# Design review of a nanobody against a UBC core domain-containing protein

The target was a eukaryotic UBC core domain-containing protein.

Target sequence: MRHWTGTIIGPPNTVHDGRIYTLKIYCDENYPNKPPQVRFETRVAMNGVSDTGVVDLQRFPLLASWNREDTMEKVLVVLRREMASPANRKLPQPQEGTIY

Starting nanobody, numbered sequentially along the chain: QVQLVESGGGPVEAGGSLRLSCAASGRDINKYALAWFRQAPGKEREFLSVLIWSSGRSSIADSVKGRFTMSRDPAKITVYLQMNGLKPEDTAVYYCAARSNLEFIRLDDLGSFDDWGQGTQVTVSS

In silico complex, binder last:
Amino acid sequence: MRHWTGTIIGPPNTVHDGRIYTLKIYCDENYPNKPPQVRFETRVAMNGVSDTGVVDLQRFPLLASWNREDTMEKVLVVLRREMASPANRKLPQPQEGTIY
Amino acid sequence: QVQLVESGGGPVEAGGSLRLSCAASGRDINKYALAWFRQAPGKEREFLSVLIWSSGRSSIADSVKGRFTMSRDPAKITVYLQMNGLKPEDTAVYYCAARSNLEFIRLDDLGSFDDWGQGTQVTVSS
């Protein structure tokens, strides 16, 4: 299994604004035919992310219909955009910079 | 576009400390993230740390966490890399880099950084 580290900068005009989120991305032999496993290392409260930081890609429409041409970059871009969605943009957040 | 000038490199004994500086100049520095990378002989350039200029918040790569820290001085428009507990394997050219697109930062994507300094050599003797 290959391991990747990604970073998301919290989008402006959200409770995430300016926060730095580190994520771990795990690719097995089925990648890119199947999506990667994705977990936040930095604590975040947002829809589709579990109490342990695991990202449920099925909760994100653009990621739920995974194509082999999709990339880990797309995963990060979609997650960042969802931070700004109405459901997430004002959600109370854990203390900045804490980890799971 | 920003101009970046690294300084503070040099020889240092194992276990020692060194602080690198990267002076930035140019307009709209508040739009940028600044990063440190290093490149050891025969190896690919390795991400070390990133700092979001507007907030001063930083993140450090796992490989150097606990030994390296990144900070800034807003008055001098300068970012620093404080390196403690240096080891011979830390010998490398250290580079400062900047990017203005903050939608995400892919730690190993050198092509997403628009501006680079010329580097400063750090040599750690045993």

Every structure described here, and every gain, loss or lack of effect, was computed rather than measured.

## CDR2 beside target I20

The first candidate, S58T in the binder's CDR2, left computed binding about the same. Serine and threonine both only grazed target I20. New contacts appeared between binder R57 and target R19 and between binder R106 and target E73, but brought no clear benefit. The starting design remained the parent sequence, the one on which the next mutation was made.

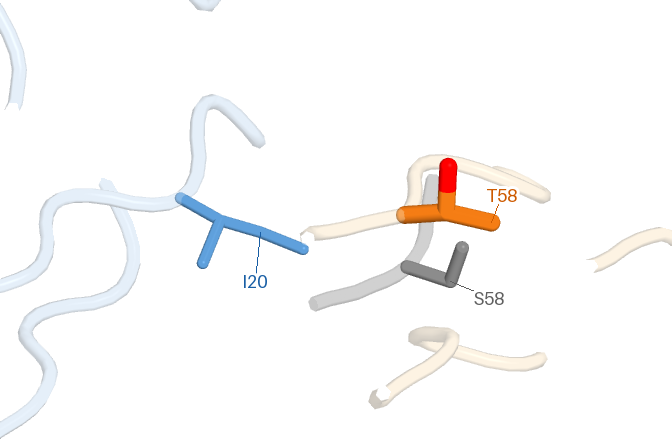
S58T beside target I20, with the old side chain in gray, the new one in orange and the target in blue. Throughout, dashed lines are the polar contacts of just the one model drawn; the text counts only contacts that most of the models share.

## CDR3 between the target's strand and helix

F104A was predicted to be harmless. The binder's phenylalanine had rested against E73, L76 and V77 on a target helix, whereas alanine reached only L76. The ring's wider coverage apparently added little in this setting, and with nothing gained, F104 stayed.

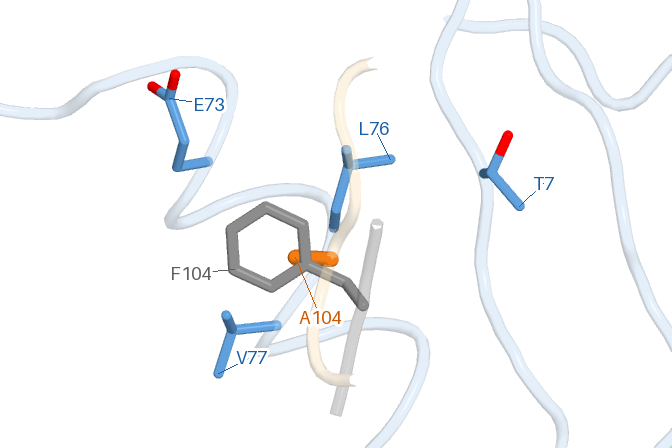
F104A with target T7, E73, L76 and V77.

With I105G, computed binding went down. Binder I105 had formed a backbone-to-backbone hydrogen bond with T7 on a target strand, and the glycine variant could not be placed with confidence. Glycine can make the same bond in principle, so a plausible reading is that its flexibility unsettled the pairing. The mutation was dropped.

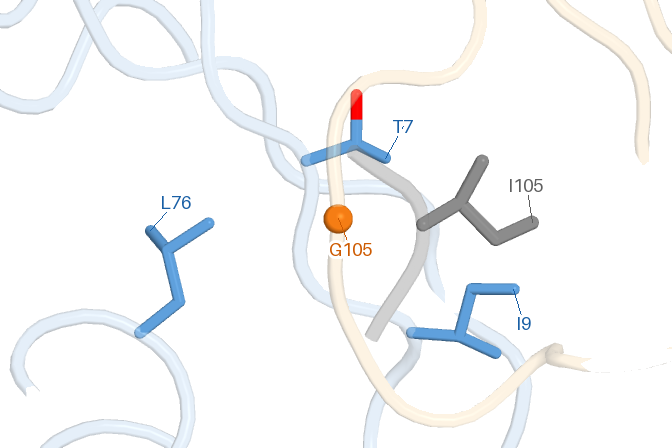
I105G with target T7, I9 and L76.

The double mutation I105F/R106F gave a far better predicted binder. F105 kept the backbone bond to target T7 and added side-chain contact with T7 and I9. Where R106 had leaned on target W4, F106 nestled among G6 and I25 of the strands and M72, E73 and L76 of the helix. Binder F104 also gained contact with target I8, and binder D108 a hydrogen bond to target T5.

The largely nonpolar patch between strands and helix probably suited an aromatic ring better than a charged arginine, although neither mutation was tested alone. Both were carried forward in the new parent sequence.

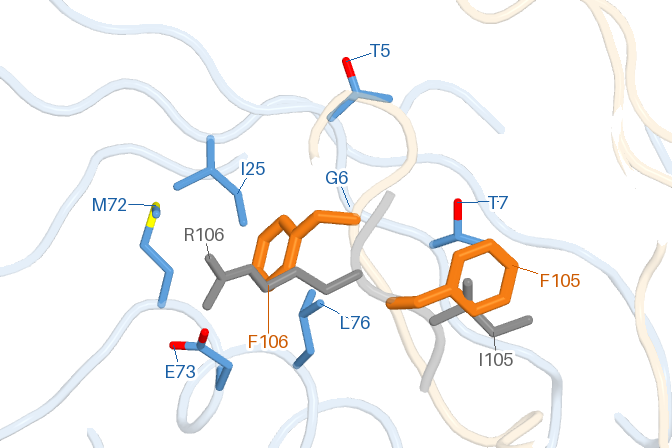
I105F/R106F with target T5, G6, T7, I25, M72, E73 and L76.

E103Y/F105I was expected to reduce affinity. Y103 preserved a backbone bond to target I9 and still lay against target R80, but lacked the salt bridge and backbone hydrogen bond that E103 had made with that arginine. Isoleucine at 105 remained hydrogen-bonded to target T7 while giving up the ring's packing against T7 and I9. Binder F104 and F106 also lost touch with target I8 and G6, respectively. The missing charge, the missing ring or both could have been responsible, and the pair was set aside.

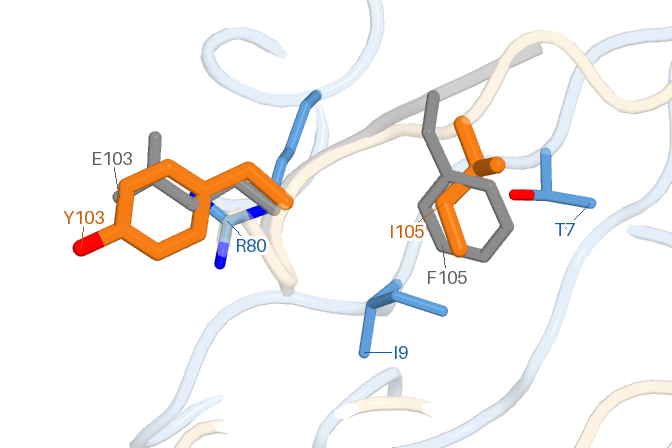
E103Y/F105I with target T7, I9 and R80.

## The salt bridges to target E96 and R80

Computed binding fell sharply with R57T/E103Y. Binder R57 had hydrogen-bonded to the backbone of target D17 and G18 and formed a salt bridge with E96, while the much shorter threonine only met target I20. Y103 again lacked the salt bridge to target R80, and binder F104 lost contact with target I8. Removing charge pairs from both CDRs probably explained the size of the drop. Neither mutation was kept.

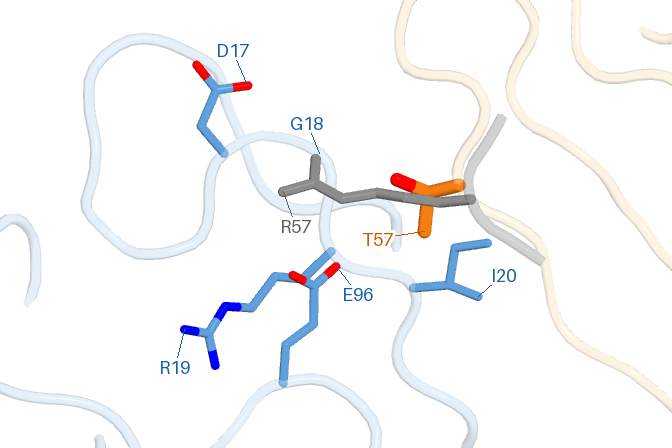
R57T with target D17, G18, R19, I20 and E96.

## The rim of the interface

A33V, in CDR1, had no clear effect on predicted affinity. Alanine had made no consistent contact, and valine merely brushed target I9, while the contact between binder F104 and target I8 disappeared. The parent sequence was retained.

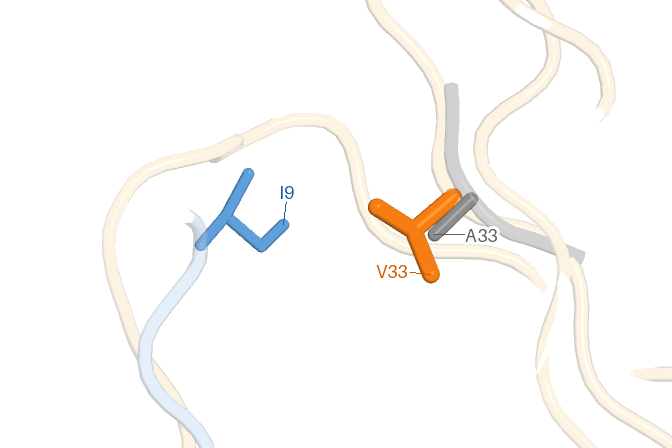
A33V with target I9.

The CDR2 candidate W53F/S54R was predicted to be neutral and was not adopted. Neither position engaged the target steadily before or after, which may be why a smaller ring and an added charge were tolerated. Binder I52 lost its contact with target I9 at no evident cost.

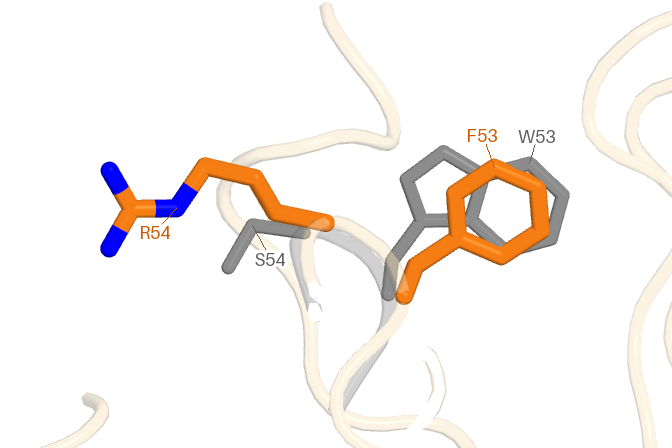
W53F/S54R, with no target residue near enough to be drawn.

S58T, tried again on the parent sequence carrying F105 and F106, left computed binding level. The extra methyl group did not deepen the marginal contact with target I20, and serine stayed.

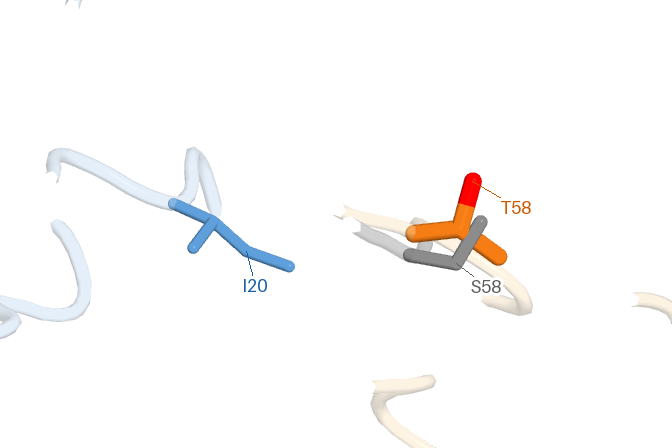
S58T next to target I20.

In CDR3, S100D was predicted to be harmless but no help. Neither serine nor aspartate held a steady contact, so the new negative charge had no lasting partner on the target. It was not carried forward.

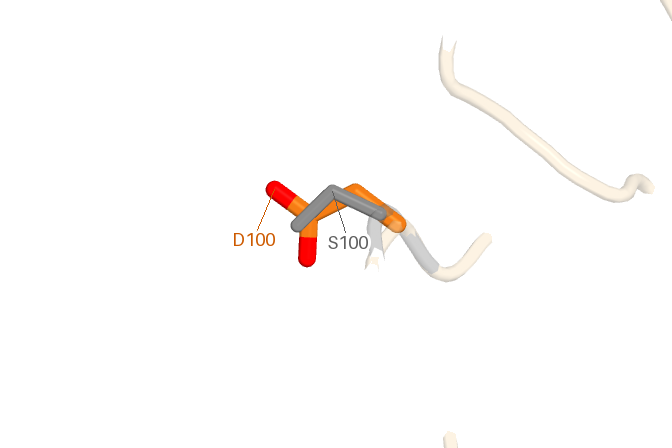
S100D, with no target residue within drawing range.

S100D/G111D was about as good a predicted binder as the parent sequence, which it did not replace. Neither aspartate engaged the target consistently. Elsewhere, binder D109 settled against target W4 and binder R57 lost its packing against target E96, with no clear net effect.

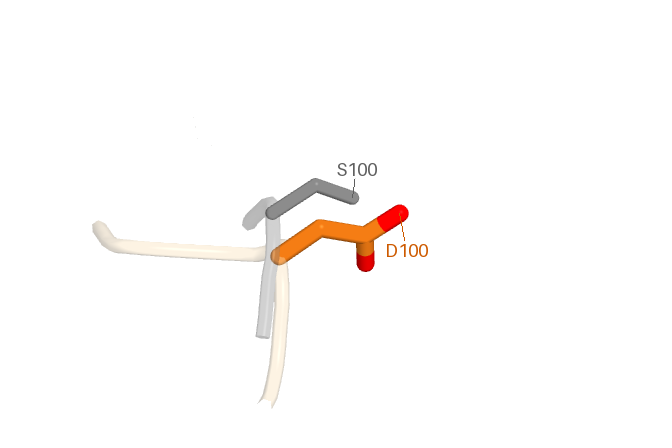
S100D from the S100D/G111D candidate, with no target residue close enough to show.

## CDR3 near target W4 and M72

F106N/D109I was expected to reduce affinity greatly. F106 had fitted against target G6, I25, M72, E73 and L76, but the smaller, polar asparagine only skimmed W4, T5, G6 and M72. I109 made firmer contact with target W4 than aspartate had. Loss of the ring's nonpolar packing was the likelier cause, though the pair did not isolate it, and both mutations were discarded.

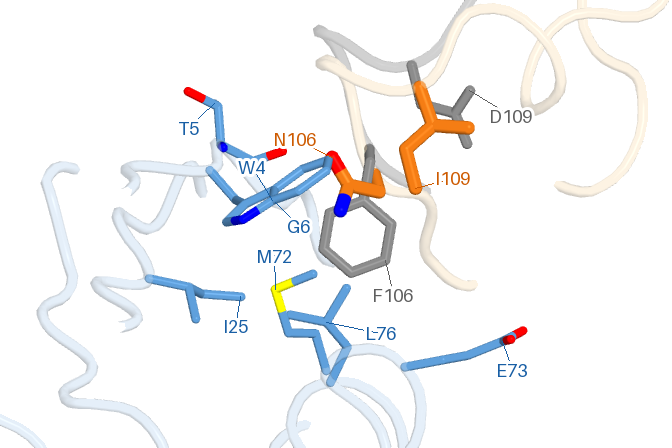
F106N/D109I with target W4, T5, G6, I25, M72, E73 and L76.

## CDR2 near target D17, G18 and E96

R57S/S58A made a poorer predicted binder and was not kept. S57 touched target I20 and hydrogen-bonded to E96, but lacked arginine's salt bridge and its bonds to the backbone of D17 and G18. A58 sat as loosely against target I20 as serine had. The contacts therefore pointed to position 57, where a short, neutral side chain seemed an incomplete substitute for a long, positive one.

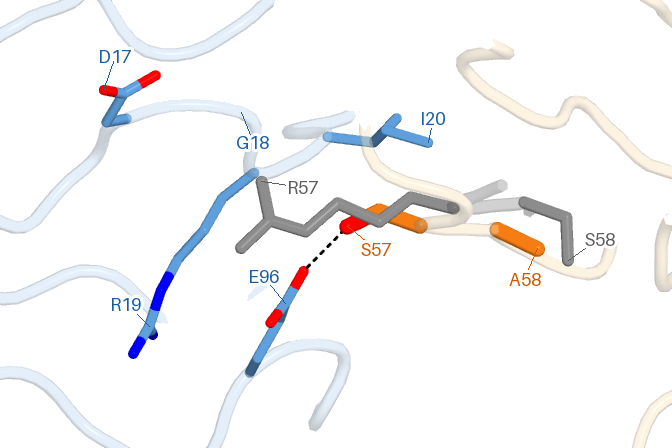
R57S/S58A with target D17, G18, R19, I20 and E96.

## The base of CDR3

With R99I, computed binding went up by a large margin. Neither arginine nor isoleucine made steady contact with the target. Binder V50 gained contact with target I20 and binder F104 lost contact with target I8, shifts that did not explain so large an effect. Isoleucine may have altered how the loop sat on the nanobody, but that was conjecture. R99I joined F105 and F106 in the parent sequence.

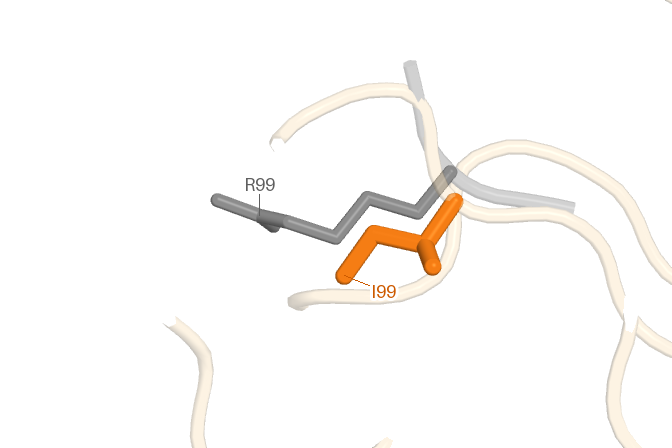
R99I, with no target residue close enough to be drawn.

## The loops facing target E96, I20 and I9

R57E/L102Q was predicted to be very harmful. E57 placed a negative charge near target E96, where arginine had formed a salt bridge, and the bonds to the backbone of D17 and G18 vanished. Binder V50 also lost its contact with target I20. At 102, leucine had lightly touched target I9 and R80, and glutamine grazed only I9. Charge reversal seemed the main cause, in line with the other candidates lacking R57, although L102Q could have contributed. The parent sequence stood.

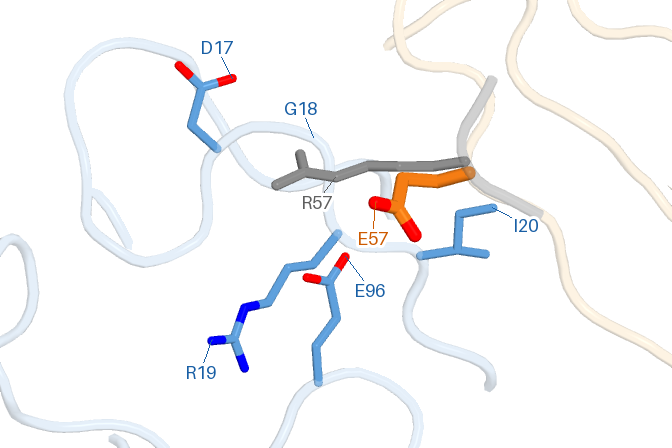
R57E with target D17, G18, R19, I20 and E96.

Combining A33V/S58T left predicted affinity essentially unchanged, as each mutation had separately. V33 added only a glancing contact with target I9, and T58 stayed at the fringe of target I20. Neither was adopted.

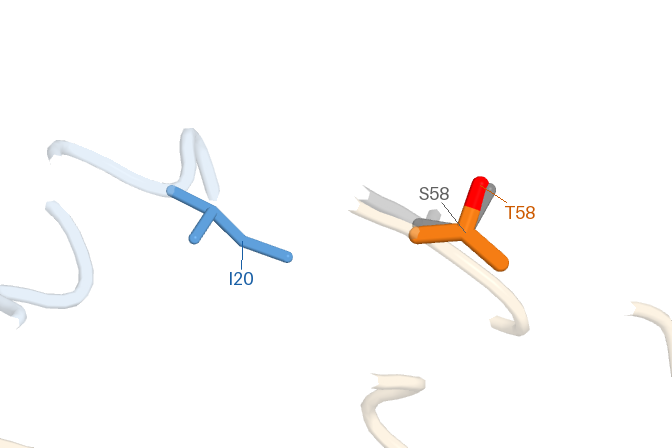
S58T from the A33V/S58T candidate, with target I20.

## The whole interface

The best design overall carried R99I/I105F/R106F. It was a far better predicted binder than the starting nanobody, and its interface was modelled with confidence.

Final sequence: QVQLVESGGGPVEAGGSLRLSCAASGRDINKYALAWFRQAPGKEREFLSVLIWSSGRSSIADSVKGRFTMSRDPAKITVYLQMNGLKPEDTAVYYCAAISNLEFFFLDDLGSFDDWGQGTQVTVSS

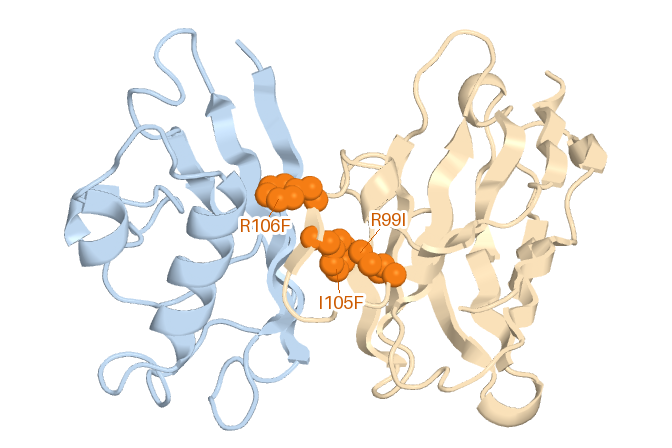
The final complex, with the target in pale blue, the binder in pale orange and the side chains that differ from the start as orange spheres.

The predictions favored a CDR3 that paired with the target's strand, with the backbone of binder 103, 105 and 107 bonded to target I9, T7 and T5, and binder D108 adding hydrogen bonds to T5. On that footing they favored phenylalanine at both 105 and 106, the first over target T7 and I9 and the second against W4, G6, I25 and the helix. Isoleucine was strongly preferred to arginine at 99, apparently through an indirect effect.

Around this core, the predictions favored complementary charges, with binder R57 facing target E96 and binder E103 facing target R80, although neither position was mutated alone. Binder V50, I52 and S59 covered target I20. The mutations tried at binder 33, 53, 54, 100 and 111 made little difference, as did S58T and, in the starting design, F104A.

On these predictions, the things to avoid in the binder were glycine at 105 and, judging from paired mutations, a small polar residue at 106, loss of the negative charge at 103, and a short or acidic side chain at 57.